# Mutating an antibody Fv against a bacterial DUF5615 domain-containing protein

Target, a bacterial DUF5615 domain-containing protein: MKIVLDESVSYGLVEILLRDGHQIVAIANSAASGNADEEVFTRACDSESVLITRDYHLTNPRRYPSEKTGGIIFIRHGNLTSEEEILLVTRFLSTQPHTELRGRLVTLCKDSVRIR

Starting Fv: VH: EVKLHQSGAELVNPGASVKISCKAPGYTSTNQLFEWVKQRPGHGLEWIGEILVYLGITNYNEKFKDKATFTADTSSNTAYMQLSSLTSDDSAVYYCAKQPDMYWGQGTTVTVSS VL: DIELTQSPSSMYASLGERVTITCKASQDINGFLNWFQQKPGKSPKTLIYHASVLKDGVPSRFSGSGSGQDYSLIISSLEFEDMGIYYCLQHNSSKFTFGGGTKLELK

Predicted starting complex, target first:
């Protein structure tokens, strides 16, 4: 699938996603400037990509409706190690063929997955 | 039908170590995550942990973190589990399974003599 | 830890009977539940993943349903080869947990 990564995610995640056959459309930094969140979201909308981010601002449905993207995966919790983050995302995406992500907001926590 | 191939049965002395291999057939899959599971005779299944082979990233069940050590060989798509300081409680059948569909290996019986 | 409670722990059923096995999670697991069958002396075999998706090669008499905390495995018409132990597994968290198993025997 096509993926837009927020630079806030762990670096090793890029390598794993590429090996699993995903297309990384962009790597962007949603925290870099005042309107960086909008730029990241627009990239995901324009390419119909899944956006993967640790930035909670991108979960605001009024500003960033996930329905306009291939889906938004929000990695919640600032205490995750990079290894824990990579495992969490990899495990969730291993189920992707049987889970419809388009237009959904997924929240990944260490101890749970929530899909809206 | 795709199955994981595990190394053969082990008969070992108390206090020794054993290393079990688990090889996926064929080629690189879309997921390189291997699970390890313990089953004692007449008991249910216990999850030992997992390894992401490509990066060597491990996640252990706390119960087994001092018992099991996971390693991997990415070139052969093979995961390994070493069990250390063996006691009679470690006598079990050990399974590997591979995400996403949870393909199971045939199991490896470890018997710790007493 | 997420606990899984399977019911019943064992049961007897007749050929052709509809069998239902349940798995209750201690919290919402969002459909991240697998079902396995283990026949005597054999390794586990995956039947259902993602609560309801039938694995290729598994007979269509098997089905899964459920959401949130409550999940079921259904065998629409029991056959002789279906005897064994059935386990659920949750994979919604960083630690996987199995149910205690349900032993299915012929009456």
């Amino acid at each position: 699938m096509k993926i837009v990564l927020d630079e806030s995610v762990s670096y090793g995640l890029v390598e794993i996603l590429l090996r699993d056959g995903h297309q990384i459309v962009a790597i962007a930094n949603s925290a870099a400037s005042g309107n960086a969140d909008e730029e990241v979201f627009t990239r995901a909308c324009d390419s119909e990509s899944v956006l993967i981010t640790r930035d909670y601002h991108l979960t605001n449905p009024r500003r960033y409706p996930s329905e306009k993207t291939g889906g938004i995966i929000f990695i919640r919790h600032g205490n995750l190690t990079s290894e824990e983050e990579i495992l969490l995302v990899t495990r969730f995406l291993s189920t992707q063929p049987h889970t419809e992500l388009r237009g959904r907001l997924v929240t990944l926590c260490k101890d749970s997955v929530r899909i809206r | 039908e795709v199955k994981l191939h595990q190394s053969g049965a082990e008969l070992v002395n108390p206090g020794a170590s054993v290393k079990i291999s688990c090889k996926a057939p064929g080629y690189t899959s879309t997921n390189q995550l291997f699970e390890w599971v313990k089953q004692r005779p007449g008991h249910g299944l216990e999850w030992i942990g997992e390894i992401l082979v490509y990066l060597g990233i491990t996640n252990y069940n706390e119960k087994f973190k001092d018992k099991a050590t996971f390693t991997a060989d990415t070139s052969s798509n093979t995961a390994y589990m070493q069990l250390s300081s063996l006691t009679s409680d470690d006598s079990a059948v050990y399974y590997c399974a591979k995400q996403p569909d949870m393909y199971w290996g045939q199991g490896t019986t470890v018997t710790v003599s007493s | 830890d997420i606990e899984l409670t399977q019911s019943p722990s064992s049961m007897y059923a007749s050929l052709g009977e509809r069998v239902t096995i349940t798995c209750k999670a201690s919290q919402d697991i969002n459909g991240f539940l697998n079902w396995f069958q283990q026949k005597p002396g054999k390794s586990p075999k995956t039947l259902i993943y993602h609560a309801s998706v039938l694995k290729d090669g598994v007979p269509s008499r098997f089905s899964g349903s459920g959401s949130g905390q409550d999940y079921s495995l259904i065998i629409s018409s029991l056959e002789f080869e279906d005897m064994g132990i059935y386990y659920c597994l949750q994979h919604n968290s960083s630690k996987f947990t199995f149910g205690g198993g349900t032993k299915l025997e012929l009456k």

The site centred on a target helix running through Ile86, Leu87, Arg91 and Ser94. Arg91 formed a salt bridge with VH Glu50 and was flanked by VH Leu33 and VL Phe96. On one side, CDR-H2 reached a second helix at Glu15, Ile16 and Arg19; on the other, the VL loops met a strand around Val113.

Antibody residues carry a VH or VL label, and unlabelled residues belong to the target. Numbering is sequential along each chain. All structures and binding effects here are computed predictions, not experimental results.

## Around the central helix

The first variant combined VH Y54D and P100L with VL F32Q and N92Q, and predicted affinity decreased. VH Asp54 gained a salt bridge to Arg19 but gave up the tyrosine's contacts with Glu15 and Ile16, while VH Leu100 lost the proline's contact with Ser94. VL Gln32 traded packing against Phe92 and Val113 for a hydrogen bond to Gln96, and VL Gln92 bonded to the Val113 backbone. CDR-L3 also lost backbone bonds to Arg91 and Lys110. The new polar contacts probably could not repay the lost aromatic packing, though no mutation was isolated.

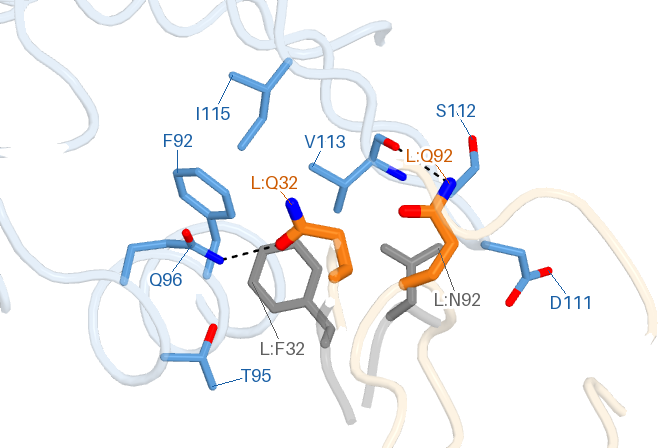
VL F32Q and N92Q near Phe92, Gln96 and Val113, with old side chains in gray, new ones in orange and target residues in blue. Each close-up shows one of several predicted models, with close polar atoms joined by dashes; the text counts only contacts that most of the models share.

VH N31D and L33G with VL Y49F and F96L gave a large predicted loss. Originally, VH Asn31 hydrogen-bonded to Ser94, VH Leu33 and VL Phe96 lay against Arg91, and the framework residue VL Tyr49 had no lasting contact. The variant could not be placed reliably on the target, so its contacts were unknown. Shrinking both hydrophobic neighbours of Arg91 was a plausible cause.

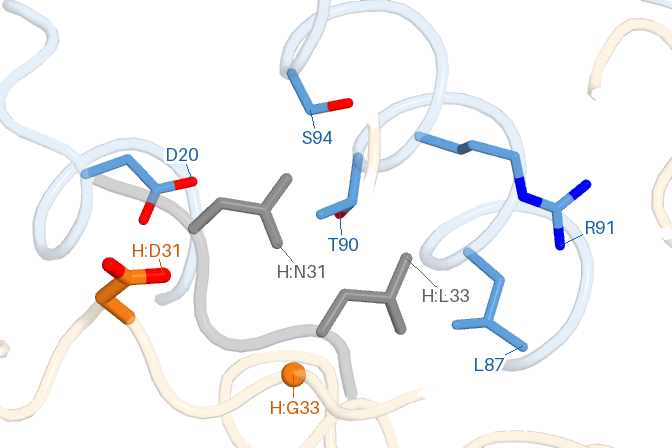
VH N31D and L33G laid onto the earlier pose, near Asp20, Arg91 and Ser94.

Predicted affinity fell steeply with VH N31S and L52Y plus VL F32A and S93R. These mutations altered residues that had touched Ser94, Ile16, Phe92, Val113, Arg91 and Asp111, spanning the site. No dependable binding mode emerged, and this variant alone could not show which change was responsible.

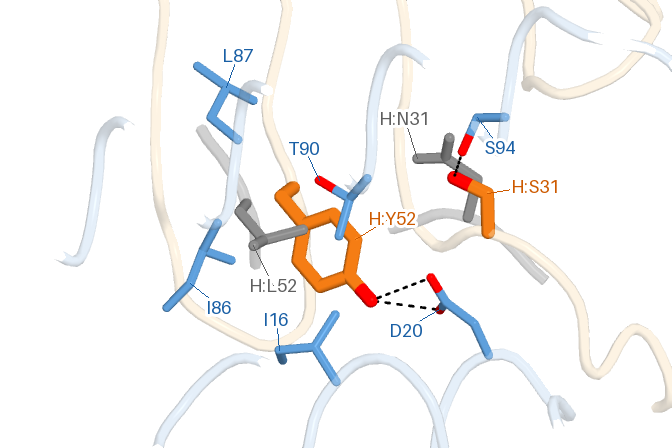
VH L52Y and N31S with Ile16, Asp20, Leu87 and Ser94.

Pairing VH N31G with VL S94N left predicted affinity about unchanged. VH Gly31 lost the hydrogen bond to target Ser94 and only grazed Asp20. VL Asn94 made a backbone bond to Arg91 in place of the one to Lys110, and VL Asn92 gained a backbone bond with Val113. These exchanges may have balanced out, and the starting Fv remained the best design so far.

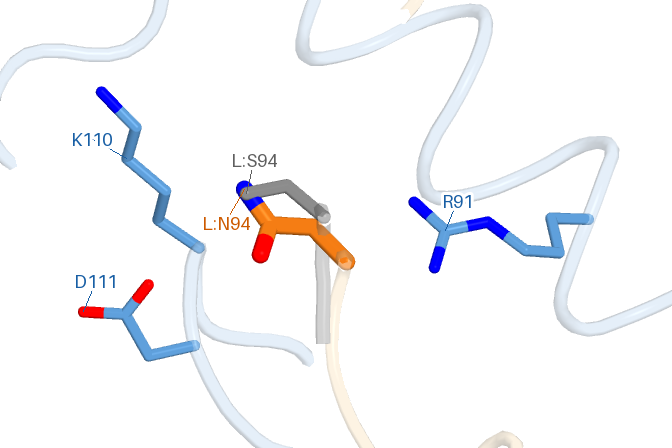
VL S94N beside Arg91, Lys110 and Asp111.

VH L33G alone caused a large predicted loss. The leucine had rested against Arg91, and without it the complex had no trustworthy arrangement. Glycine removes the side chain and loosens the backbone, either of which could have undermined the centre of the interface. This mutation was enough to account for the loss in the earlier combination containing it.

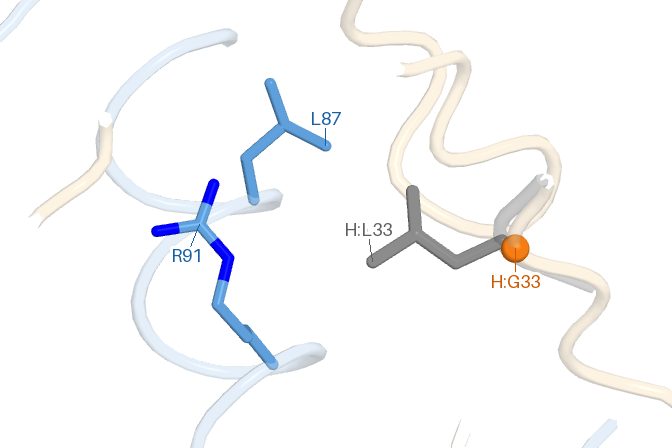
VH L33G laid onto the earlier pose, beside Leu87 and Arg91.

On its own, VH N31S was neutral for predicted affinity. Serine gave up the hydrogen bond to Ser94 and made only glancing contact with Asp20, Thr90 and Ser94. As the VH Gly31 variant had suggested, that bond seemed dispensable in the starting Fv.

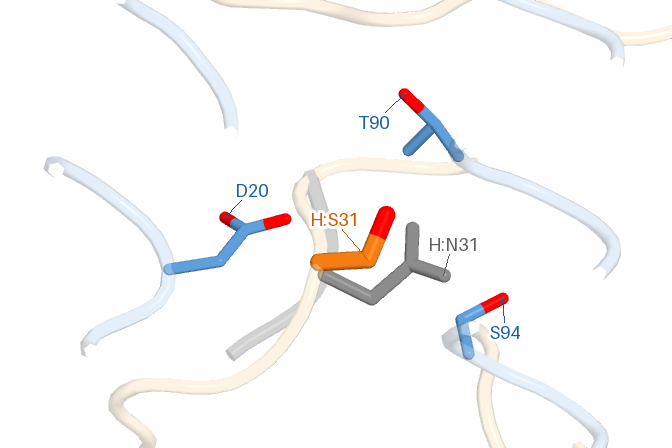
VH N31S near Asp20, Thr90 and Ser94.

The single mutation VH L52Y sharply decreased predicted affinity. Leucine had sat against Ile16, whereas the tyrosine variant had no reliable placement. A larger, rigid ring may not have fitted there. This change could by itself explain the loss in the earlier variant that included it.

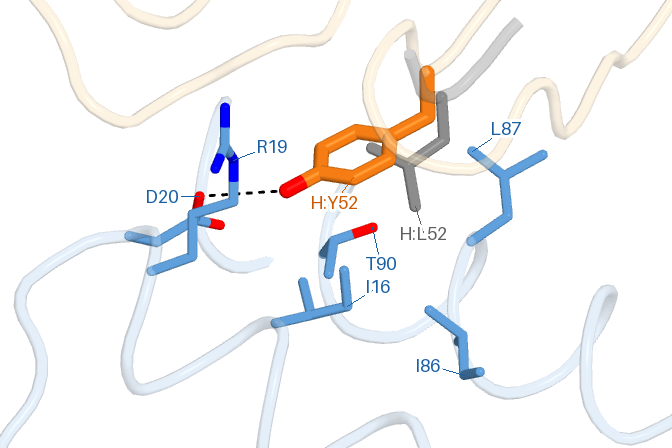
VH L52Y among Ile16, Arg19, Ile86 and Leu87.

Combining VH S29N, L33A and L52P with VL Y49D produced another large predicted loss. VH Ser29 and VL Tyr49 had made little or no contact, but the two leucines had touched Arg91 and Ile16. With no credible complex to inspect, the likeliest explanation was the replacement of both leucines, perhaps compounded by proline straining CDR-H2.

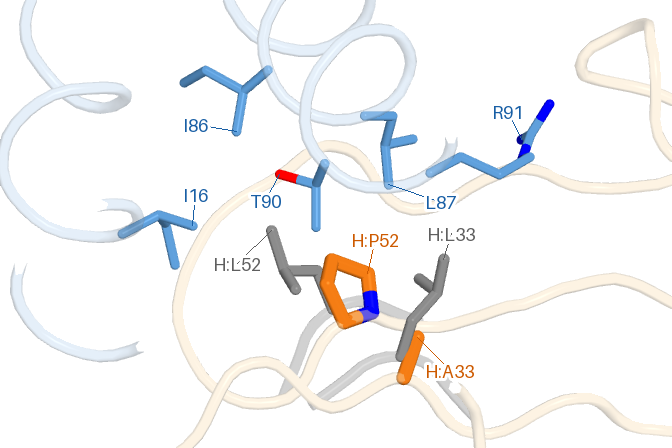
VH L52P and L33A laid onto the earlier pose, near Ile16, Leu87 and Arg91.

## The VL loops and the surroundings of Arg91

VL V53Y with VL S94W brought a predicted gain. VL Val53 had made no steady contact, whereas tyrosine reached Pro97 and hydrogen-bonded to Glu100. VL Trp94 kept the backbone bond to Lys110, added one to Arg91, and lay against Glu84, Leu87, Leu88 and Lys110. VL His50 also gained a bond to Gln96. Both rings covered additional surface, which probably helped, although their shares were not separated. This variant became the best design so far.

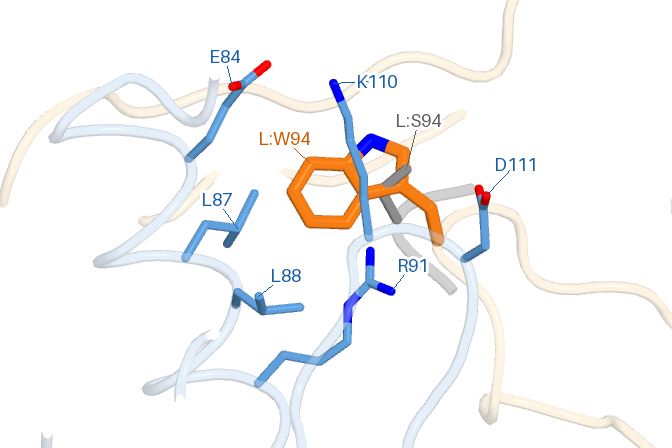
VL S94W with Glu84, Leu87, Leu88, Arg91 and Lys110.

Adding VH N31S and VL F96I to that design decreased predicted affinity. VH Ser31 bonded to Asp20 and lost the asparagine's bond to Ser94, while VL Ile96 still touched Arg91. Because VH N31S had been neutral earlier, suspicion fell on VL F96I, though the background differed. An aromatic face can offer arginine a cation–π interaction that isoleucine cannot.

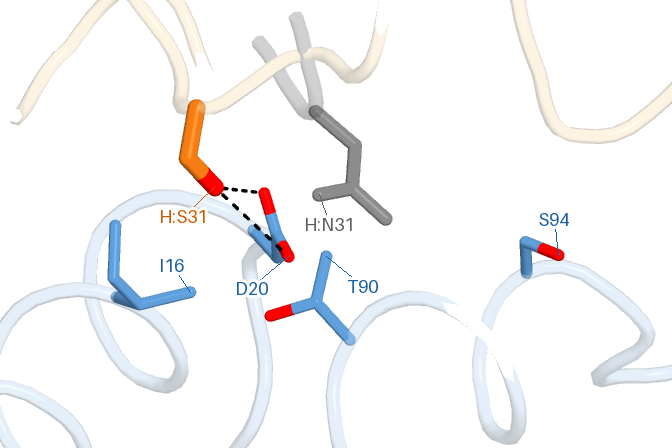
VH N31S near Ile16, Asp20, Thr90 and Ser94.

With VL F32R alone, predicted affinity increased. Arginine lost the phenylalanine's contact with Ile115 but stayed against Phe92 and Val113 and added hydrogen bonds to Thr95 and Gln96. Nearby, VL Asn30 picked up Ile115 and VL Tyr53 bonded to Thr99. A long aliphatic stem with a polar tip apparently suited this mixed surface, where the earlier glutamine had supplied a hydrogen bond without the packing. The mutation was carried forward.

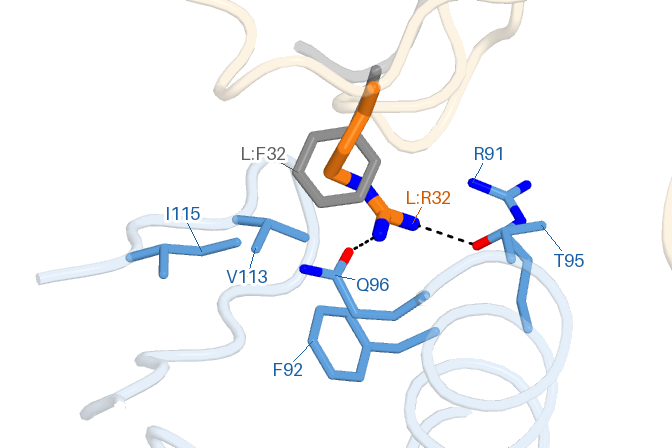
VL F32R beside Phe92, Thr95, Gln96 and Val113.

A variant carrying VH E50K and VL Y53F, S93I and F96Y showed a large predicted loss. The Fv sat differently on the target: VH Lys50 paired with Glu15, VL Tyr96 met Glu15 and Arg19, VL Phe53 merely brushed Ser94, and VL Ile93 had no stable contact. Putting a positive charge where Arg91 had found its acidic partner probably drove the shift. Removing the VL Tyr53 hydroxyl near Thr99 and Glu100 may have contributed.

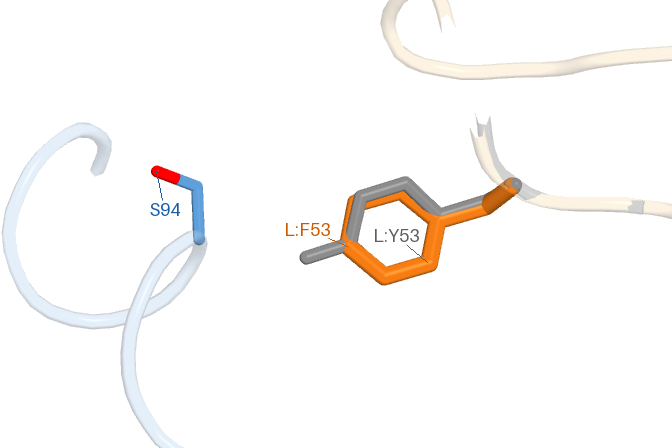
VL Y53F near target Ser94, with the old binder laid onto the new pose.

## The VH loops across the two helices

VH S29Q made no appreciable difference to predicted affinity. Serine had only light contact with Arg19, and glutamine found no steady partner, consistent with a side chain at the rim of the interface. Serine was retained.

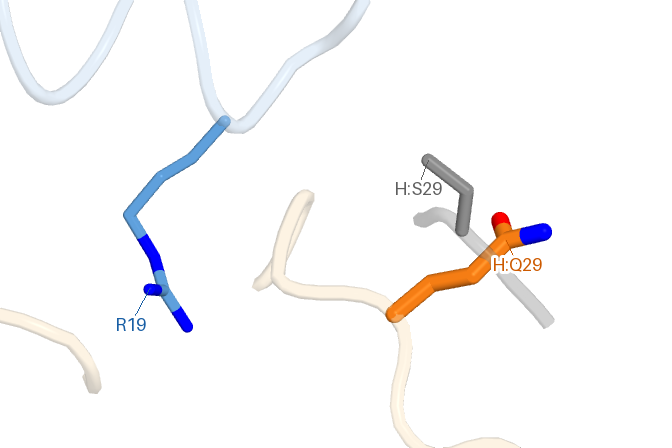
VH S29Q near Arg19.

Together, VH L33I, Y54R, L55Y and Q99L yielded a predicted gain. VH Ile33 touched Leu87 and Thr90 as well as Arg91, and VH Leu99 settled against Thr95, which glutamine had only skimmed. VH Asn31 gained hydrogen bonds to Asp20 and the Ile16 backbone.

Other changes looked less helpful. VH Arg54 lost Glu15 and Ile16 and put a positive charge beside Arg19, VH Tyr55 kept Ile16 but lost Ile86, and VH Leu52 left Ile16. Better packing along the central helix may have outweighed these costs, but no single mutation could be credited. All four entered the best design so far.

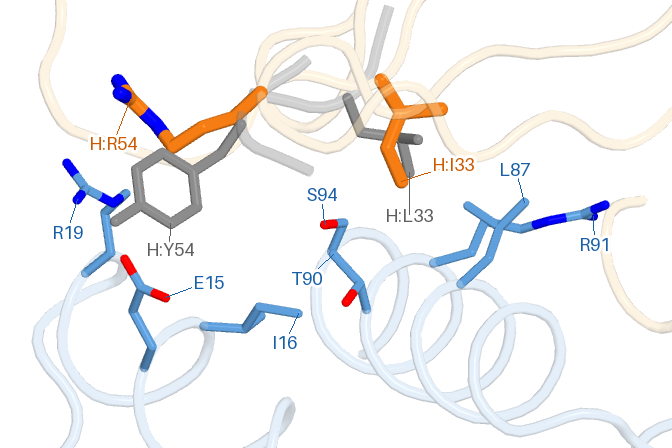
VH Y54R and L33I with Glu15, Arg19, Leu87, Thr90 and Arg91.

## The flanks at Ile16 and Val113

Predicted affinity dropped heavily with VH Y55P and VL R32Y. VH Pro55 still touched Ile16, while VL Tyr32 kept Phe92, Val113 and the Gln96 bond, added Ile115, and lost the Thr95 bond. CDR-H1 also lost hydrogen bonds to Ile16 and Arg19. The local contacts did not fully explain so large a loss; proline may have reshaped CDR-H2 and disturbed the neighbouring loop.

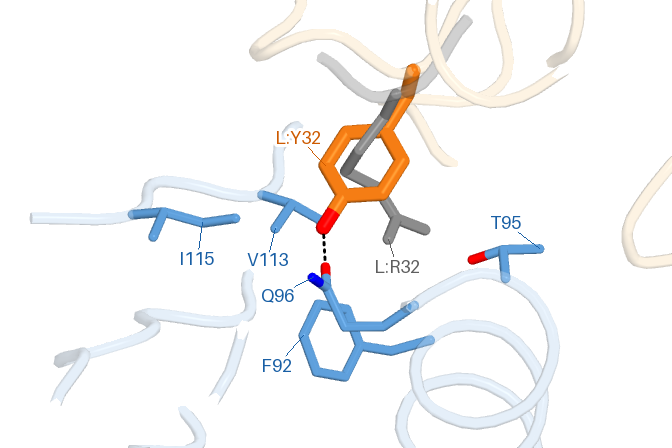
VL R32Y beside Phe92, Thr95, Gln96, Val113 and Ile115.

VL N30E with VL W94S left predicted affinity roughly level. VL Glu30 bonded to the backbone of Ile115 instead of Val113 and touched Arg114. VL Ser94 lost the tryptophan's packing against Glu84 and Lys110 but bonded to the Lys110 backbone. Either the two changes offset each other, or the tryptophan mattered less than its size suggested. Neither mutation was kept.

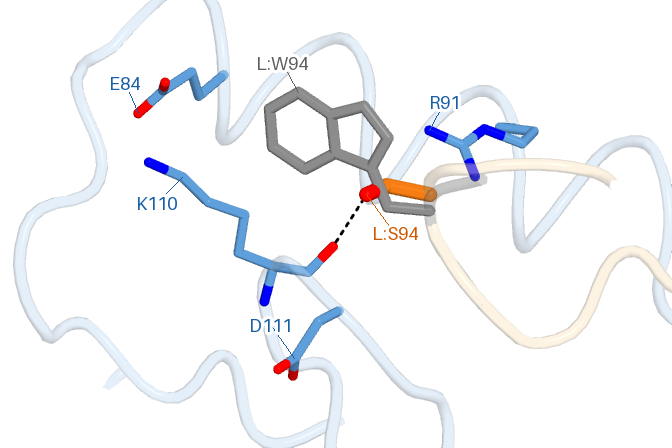
VL W94S near Glu84, Arg91, Lys110 and Asp111.

## The whole interface

The best design overall carried VH L33I, Y54R, L55Y and Q99L with VL F32R, V53Y and S94W. It showed a large predicted gain over the start, with a confidently modelled interface.

Its sequence: VH: EVKLHQSGAELVNPGASVKISCKAPGYTSTNQIFEWVKQRPGHGLEWIGEILVRYGITNYNEKFKDKATFTADTSSNTAYMQLSSLTSDDSAVYYCAKLPDMYWGQGTTVTVSS VL: DIELTQSPSSMYASLGERVTITCKASQDINGRLNWFQQKPGKSPKTLIYHASYLKDGVPSRFSGSGSGQDYSLIISSLEFEDMGIYYCLQHNSWKFTFGGGTKLELK

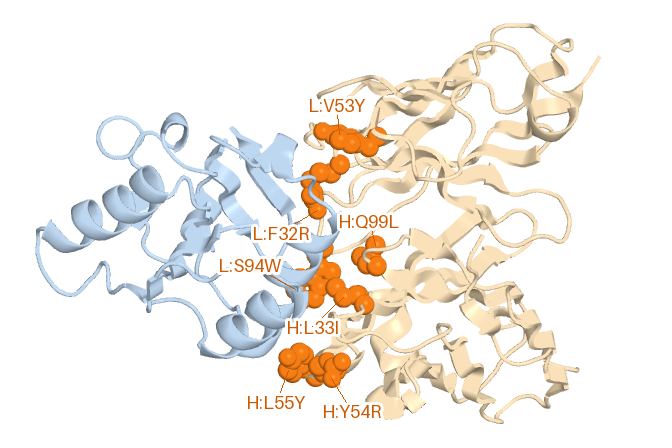
The final complex, with the target in pale blue, the Fv in pale orange and side chains that differ from the start as orange spheres.

At the centre, the predictions favored surrounding Arg91 with an acid at VH 50, a branched hydrophobic side chain at VH 33 and a phenylalanine at VL 96. Hydrophobic residues at VH 57 and VH 99 extended the contact along that helix. On the VL side, the clearest single gain came from arginine at VL 32, which combined packing against Phe92 and Val113 with hydrogen bonds to Thr95 and Gln96. Tyrosine at VL 53 and tryptophan at VL 94 were favored as a pair, with weaker evidence that the tryptophan was needed. VH 29 tolerated glutamine, and VH 31 tolerated small residues in the starting Fv.

The predictions argued most directly against glycine at VH 33 and tyrosine at VH 52. From combined mutations only, they also suggested avoiding a positive charge at VH 50, proline at VH 52 or VH 55, and loss of the aromatic ring at VL 96.